# Nanobody substitutions against a Sulfolobaceae toxin

Target, a toxin from Sulfolobaceae: MAEEWKLVFHIKIKRLPREFQSDELERIEEALDKLSKMELNELDIKKLEGWNDNENRDIFRIRVGRDIRILVSFDNEKKQIHIWRIARRESVYDE

Starting nanobody (VHH), numbered sequentially along the chain: QLQLVESGGGLVQAGGSMRLSCAASRNILTTPMGWHRQAPGKQRELVAKISLLRIDYADSVKGRFTISRDNTKNTVYLQMNSLKVEDTAVYYCAAEDRYKGPLYWGQGTQVTVSS

Computed backbone of the complex, before any changes:
């Protein structure tokens, strides 16, 4: 059916189970699965004006529940999705 | 379609170790994967499950079995240590839906633990 895009993580995803509860982890996994299938209409995704990645691609924010954010960029040529941050909203935009 | 091929089963002495492999025909990074087993005359039971961020084990295998994955090879592993005769079963790899459970099964691989 739809071609899956490759997720490229720029974070240590093995740390996430220490930072999030079980139900939160499940929602993060669900969001990443939808993202890899480019089912963007099922995601609360918005472009962050003025934010770009290291290849000058637009950065988008995905809301996962009330408190969790995922920051991503898209490489259309390689069909890759770069995951830059997965964190709570009060810290995801720091740095 | 997703195809799953198990390998690595065989005969092993009690107390020994064995590693099972499950090769998938496509990327499984965001697909929950599981190992199940069925002993003669018993129902198939979950042994271990792995997703991107979570790992779960049946109580009967905790501390002895380890599930892992190698995403560059689209392969899931089950390392079985301190094997017991009661671990004897056909072991199946499954690709799972988060809500519906197992959707795709491999052909199974026999593990026989002798005393």
């Amino acid at each position: 059916m739809a071609e899956e895009w490759k997720l490229v993580f720029h974070i240590k995803i093995k740390r996430l189970p220490r930072e999030f509860q079980s139900d939160e982890l499940e929602r993060i996994e669900e969001a990443l699965d939808k993202l890899s299938k480019m089912e963007l209409n099922e995601l609360d995704i918005k472009k962050l004006e003025g934010w770009n990645d290291n290849e000058n691609r637009d950065i988008f924010r995905i809301r996962v529940g009330r408190d969790i954010r995922i920051l991503v960029s898209f490489d259309n040529e390689k069909k890759q999705i770069h995951i830059w941050r997965i964190a709570r909203r009060e810290s995801v935009y720091d740095e | 379609q997703l195809q799953l091929v198990e390998s690595g089963g065989g005969l092993v002495q009690a107390g020994g170790s064995m590693r099972l492999s499950c090769a998938a025909s496509r990327n499984i990074l965001t697909t929950p994967m599981g190992w199940h087993r069925q002993a003669p005359g018993k129902q198939r039971e979950l042994v271990a499950k792995i997703s991107l961020l979570r790992i779960d084990y049946a109580d009967s295998v905790k501390g002895r079995f380890t599930i892992s994955r190698d995403n560059t090879k689209n392969t899931v592993y089950l390392q079985m240590n301190s094997l017991k005769v009661e671990d004897t079963a056909v072991y199946y790899c499954a690709a799972e839906d988060r809500y519906k459970g197992p959707l795709y099964w491999g052909q199974g691989t026999q593990v026989t633990v002798s005393s």

All structures and binding effects described here were computed, not measured.

## M33S/L53F

M33S/L53F was strongly favored by the calculation over the starting design. In CDR2, Phe53 lay against target Leu16, Leu25, Ile28 and Glu29, as leucine had, but lacked its backbone hydrogen bond to Glu29. Binder position 33, in CDR1, made no lasting contact before or after. The larger ring may have filled the mostly nonpolar helical patch better, although neither substitution was tested alone. Both were carried forward, making this variant the reference.

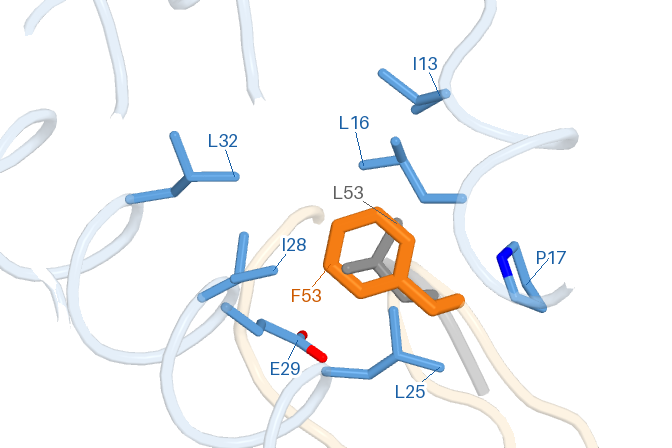
L53F, with the old side chain in gray, the new one in orange, and target residues including Leu16, Leu25, Ile28 and Glu29 in blue. Throughout, dashed lines are the polar contacts of just the one model drawn; only those that persist from model to model count as bonds in the text.

## R98S/Y99R

R98S/Y99R was predicted to weaken binding greatly. In the reference's CDR3, Arg98 formed salt bridges with target Asp33, Glu39 and Glu42, while Tyr99 rested against target Glu26 and hydrogen-bonded to Glu29. The variant could not be placed reliably on the toxin, suggesting that an arginine one position along could not replace this arrangement.

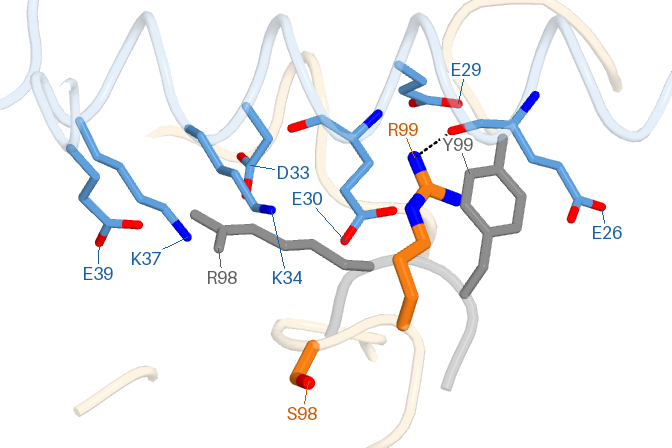
R98S/Y99R with target Glu26, Glu29, Asp33 and Glu39.

## S51I/F53Y

The calculation heavily disfavored S51I/F53Y and found no dependable binding mode. Binder Ser51 had only grazed target Glu29, and Phe53 had occupied the nonpolar patch. Either branched bulk near the glutamate or a hydroxyl among hydrophobic side chains could have been responsible.

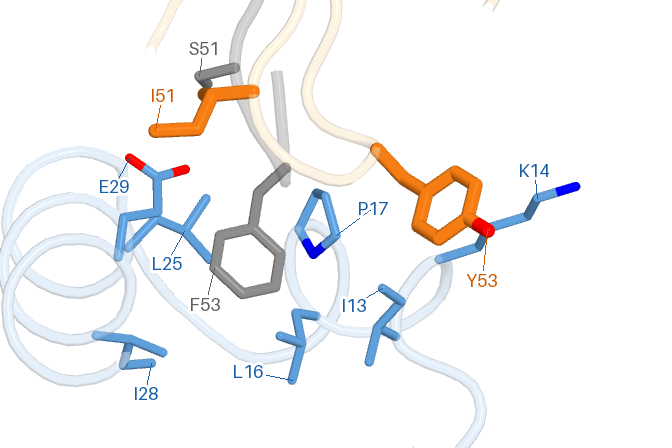
S51I/F53Y with target Leu16, Leu25, Ile28 and Glu29.

## L52K

L52K was expected to hurt binding badly. Leu52 in CDR2 had leaned on target Ile13 and Glu29, with a backbone hydrogen bond to the latter. Lysine left the binder's placement uncertain. Despite the nearby acid, a charge was probably a poor match for the hydrophobic surface of Ile13.

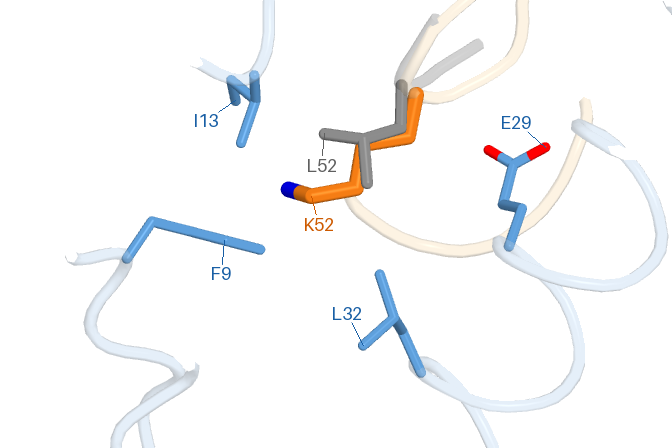
L52K beside target Phe9, Ile13, Glu29 and Leu32.

## K100N

K100N was strongly disfavored by the calculation. Lys100 in CDR3 had no persistent contact with the target, yet asparagine gave no trustworthy complex. The contacts did not explain this result.

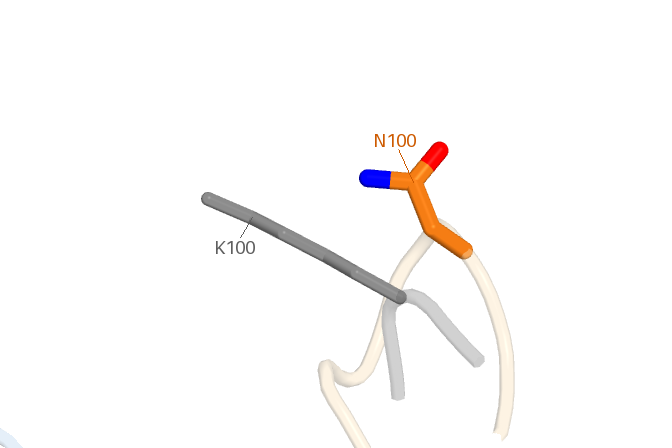
K100N, with no target residue near enough to be drawn.

## R54L

R54L was predicted to strengthen binding. In the reference, Arg54 of CDR2 touched only target Ser22, having already lost the starting design's salt bridge to Glu26. Leucine met both Ser22 and Leu25 on the target. Nearby, binder Ser51 regained a hydrogen bond to target Glu29, and binder Phe53 reached target Leu32. Replacing an unpaired charge with a nonpolar side chain plausibly seated the loop more snugly. The reference became M33S/L53F/R54L.

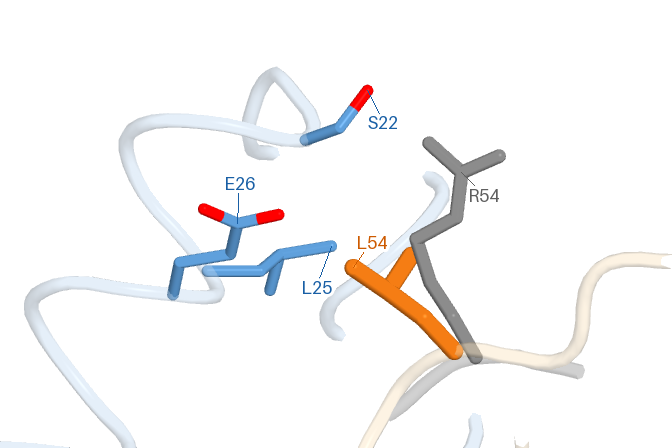
R54L beside target Ser22, Leu25 and Glu26.

## N27R/S51Y

A large loss of binding was predicted for N27R/S51Y. Asn27 in CDR1 had only brushed target Glu4, whereas binder Ser51 had hydrogen-bonded to target Glu29. No reliable complex emerged. Tyrosine may have been too bulky for the serine's place, but its effect could not be separated from that of N27R.

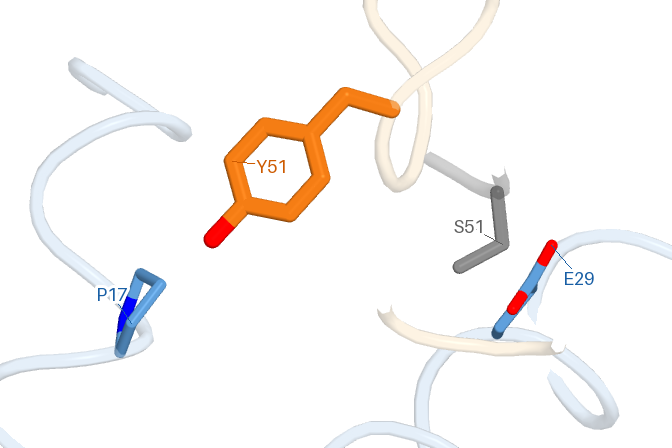
S51Y with target Pro17 and Glu29.

## T31P/Y99R

T31P/Y99R was expected to hurt considerably. Binder Arg99 traded the tyrosine's contacts at target Glu26 and Glu29 for salt bridges to Asp33 and Glu39, close to the target's like-charged Lys37. The binder shifted, and in CDR1 Pro31 lost the threonine's faint touch on target Glu29, while Thr30 lost its hydrogen bond to target Asp33. The new charge pairs apparently did not compensate for the rearrangement.

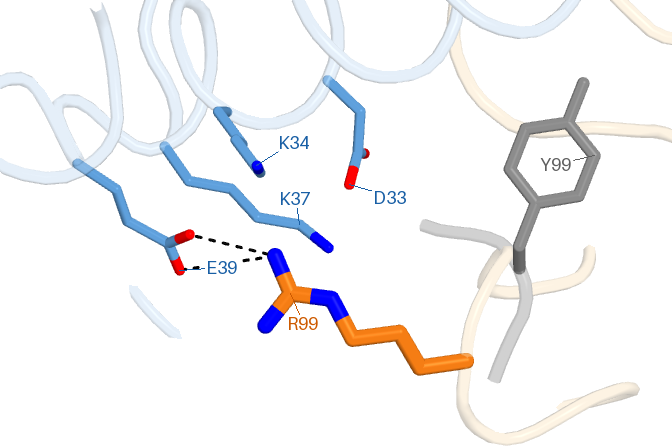
Y99R with target Asp33, Lys34, Lys37 and Glu39, the old binder superimposed on the new pose.

## F53Y

F53Y alone was predicted to weaken binding sharply. Binder Phe53 had nestled among target Leu16, Leu25, Ile28, Glu29 and Leu32, and adding a hydroxyl left no convincing binding mode. The likely cost was burying a polar group in a largely hydrophobic site. This substitution could also have sufficed to explain the S51I/F53Y result.

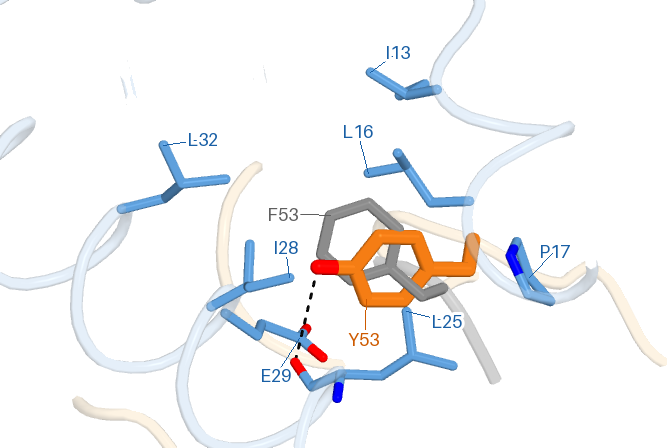
F53Y among target Leu16, Leu25, Ile28, Glu29 and Leu32.

## F53A/L54D

The calculation strongly disfavored F53A/L54D and could not settle on a placement. Alanine removed the binder's ring from the nonpolar patch, and aspartate put a charge where leucine had covered target Ser22 and Leu25, near the acidic Glu26. Lost packing and repulsion were both plausible causes.

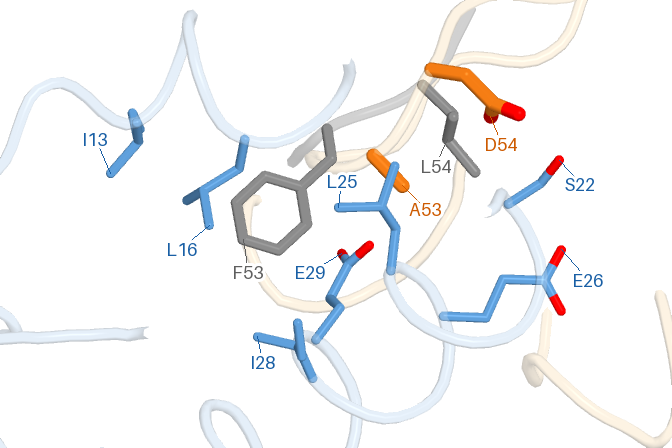
F53A/L54D overlaid on the reference pose, with target Leu16, Ser22, Leu25, Glu26 and Ile28.

## R98K

R98K was expected to hurt binding severely. Binder Arg98 had stretched along target Glu30, Asp33 and Lys34, forming salt bridges with Asp33 and Glu39. Lysine kept the charge but yielded no reliable complex, which suggested that the site depended on the reach and broad hydrogen-bonding edge of arginine's guanidinium group.

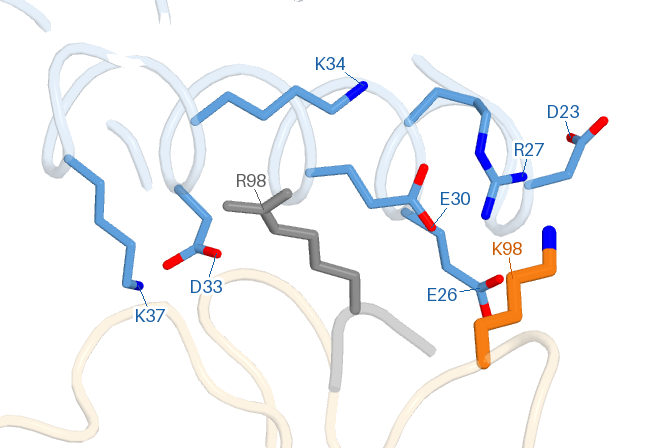
R98K overlaid on the reference pose, with target Glu30, Asp33, Lys34 and Lys37.

## L29F/P32F

Much weaker binding was predicted for L29F/P32F. Both CDR1 positions only skimmed the target, before and after. Between them, binder Thr30 gained contact with target Leu7 but lost its packing and hydrogen bond with target Asp33. The rings seem to have disturbed the loop while adding little contact themselves.

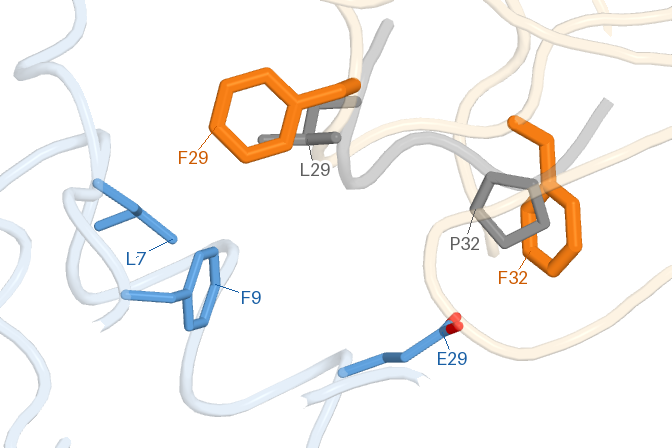
L29F/P32F with target Leu7, Phe9 and Glu29.

## N27D/Y99N

N27D/Y99N was heavily disfavored by the calculation. Neither new side chain stayed in touch with the target. Binder position 27 gave up only a marginal contact, but position 99 lost the tyrosine's packing against target Glu26 and Glu29, along with its hydrogen bond. Binder Arg98 also exchanged its salt bridge to target Asp33 for one to Glu29. The CDR3 changes looked the likelier cause, though Y99N was not isolated.

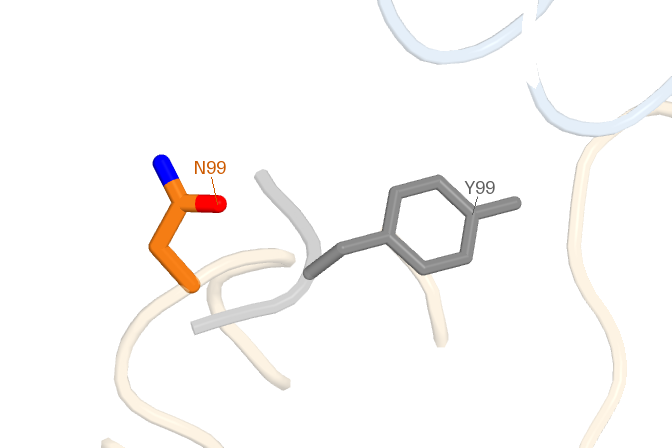
Y99N, with the old binder superimposed on the new pose and no target residue near enough to be drawn.

## R98S

On its own, R98S was predicted to weaken binding greatly, leaving the binder without a well-defined position. Short, neutral serine could supply neither arginine's salt bridges to target Asp33 and Glu39 nor its packing along the helix. Together with R98K, this implied that both charge and shape mattered.

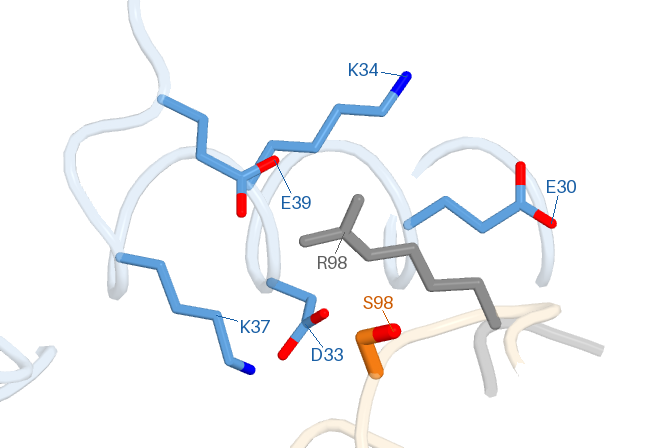
R98S overlaid on the reference pose, with target Glu30, Asp33, Lys34 and Glu39.

## S51R

The calculation disfavored S51R by a wide margin. Arginine formed a salt bridge with target Glu26 in place of serine's hydrogen bond to target Glu29. Binder Leu52 lost its backbone hydrogen bond to that same Glu29, while Phe53 gained one. As the variants carrying isoleucine and tyrosine had also suggested, binder position 51 may need a small side chain for CDR2 to sit well.

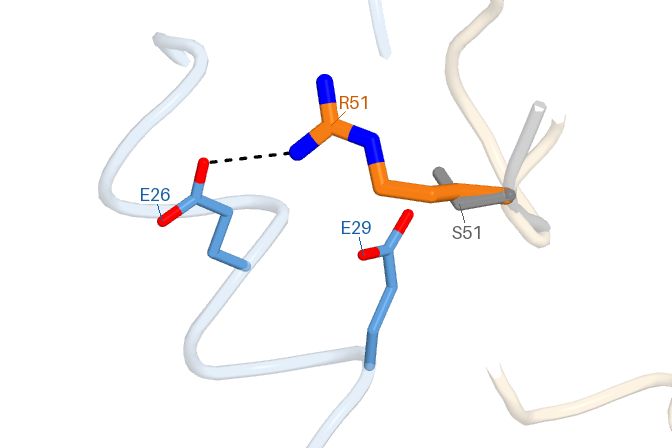
S51R beside target Glu26 and Glu29.

## T30E/L52E

T30E/L52E was expected to hurt substantially, and no credible complex was obtained. Binder Thr30 had lain against target Glu29, Leu32 and Asp33, hydrogen-bonding to the last, while binder Leu52 had also engaged Glu29. Glutamates at these positions would probably be repelled by the acidic helix, although their separate effects remained unknown.

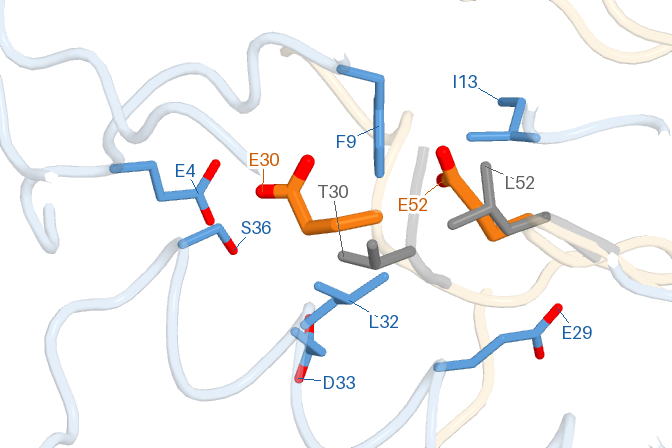
T30E/L52E with target Ile13, Glu29, Leu32 and Asp33.

## L54M/D97E

L54M/D97E was predicted to bind far more weakly than the reference. In CDR3, Glu97 made a salt bridge and a backbone hydrogen bond with target Lys37, where aspartate had made no stable contact. However, binder Met54 lacked leucine's contact with target Leu25, Phe53 lost target Leu32, and Arg98 no longer lay against target Glu30 and Asp33. These losses apparently outweighed the new charge pair, whichever substitution caused them.

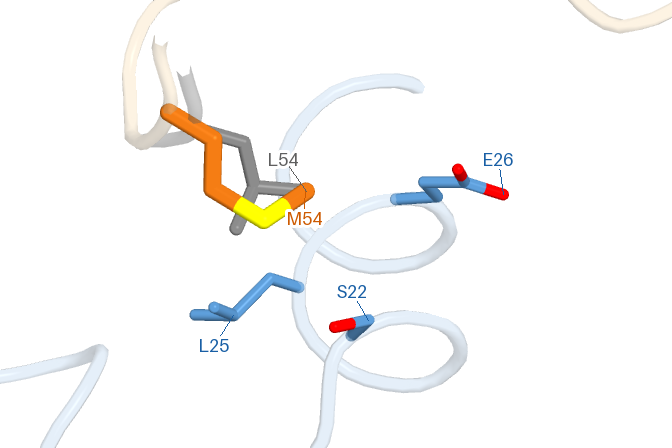
L54M beside target Ser22, Leu25 and Glu26.

## M33S/L53F/R54L

The best design overall was M33S/L53F/R54L. It was strongly favored by the calculation over the start, and its interface was modelled with confidence.

Final sequence: QLQLVESGGGLVQAGGSMRLSCAASRNILTTPSGWHRQAPGKQRELVAKISLFLIDYADSVKGRFTISRDNTKNTVYLQMNSLKVEDTAVYYCAAEDRYKGPLYWGQGTQVTVSS

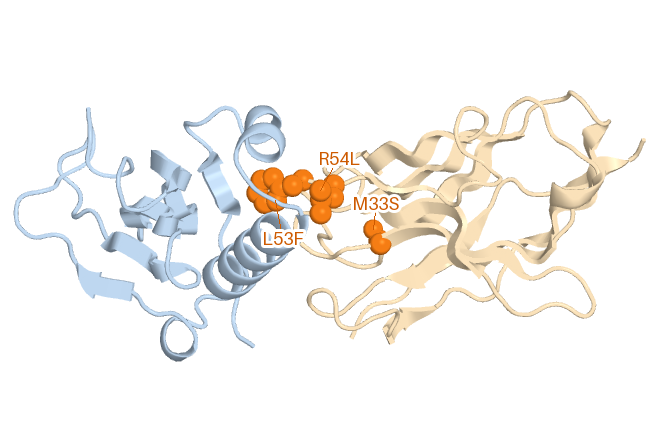
The whole final complex, with the target in pale blue, the binder in pale orange and the M33S/L53F/R54L side chains as orange spheres.

## What the target wants from a binder

The predictions favored a hydrophobic CDR2 tip: leucine at 52, phenylalanine at 53 against target Leu16, Leu25, Ile28 and Leu32, and leucine at 54 over target Ser22 and Leu25. Around it, they favored specific polar partners for the acidic helix. Target Glu29 accepted hydrogen bonds from the binder's small Ser51, the Leu52 backbone and aromatic Tyr99. Target Asp33 paired with binder Thr30 and Arg98, and that arginine, which lysine could not replace, also reached target Glu39.

On the binder, the predictions argued against a hydroxyl on the ring at 53, charge at 52, bulk at 51 and, for unexplained reasons, asparagine at 100. Paired substitutions gave less direct warnings against acids at 30 or 54, shrinking Phe53, adding rings to CDR1 and replacing Tyr99. New salt bridges were not favored when they came at the expense of the existing packing and hydrogen bonds.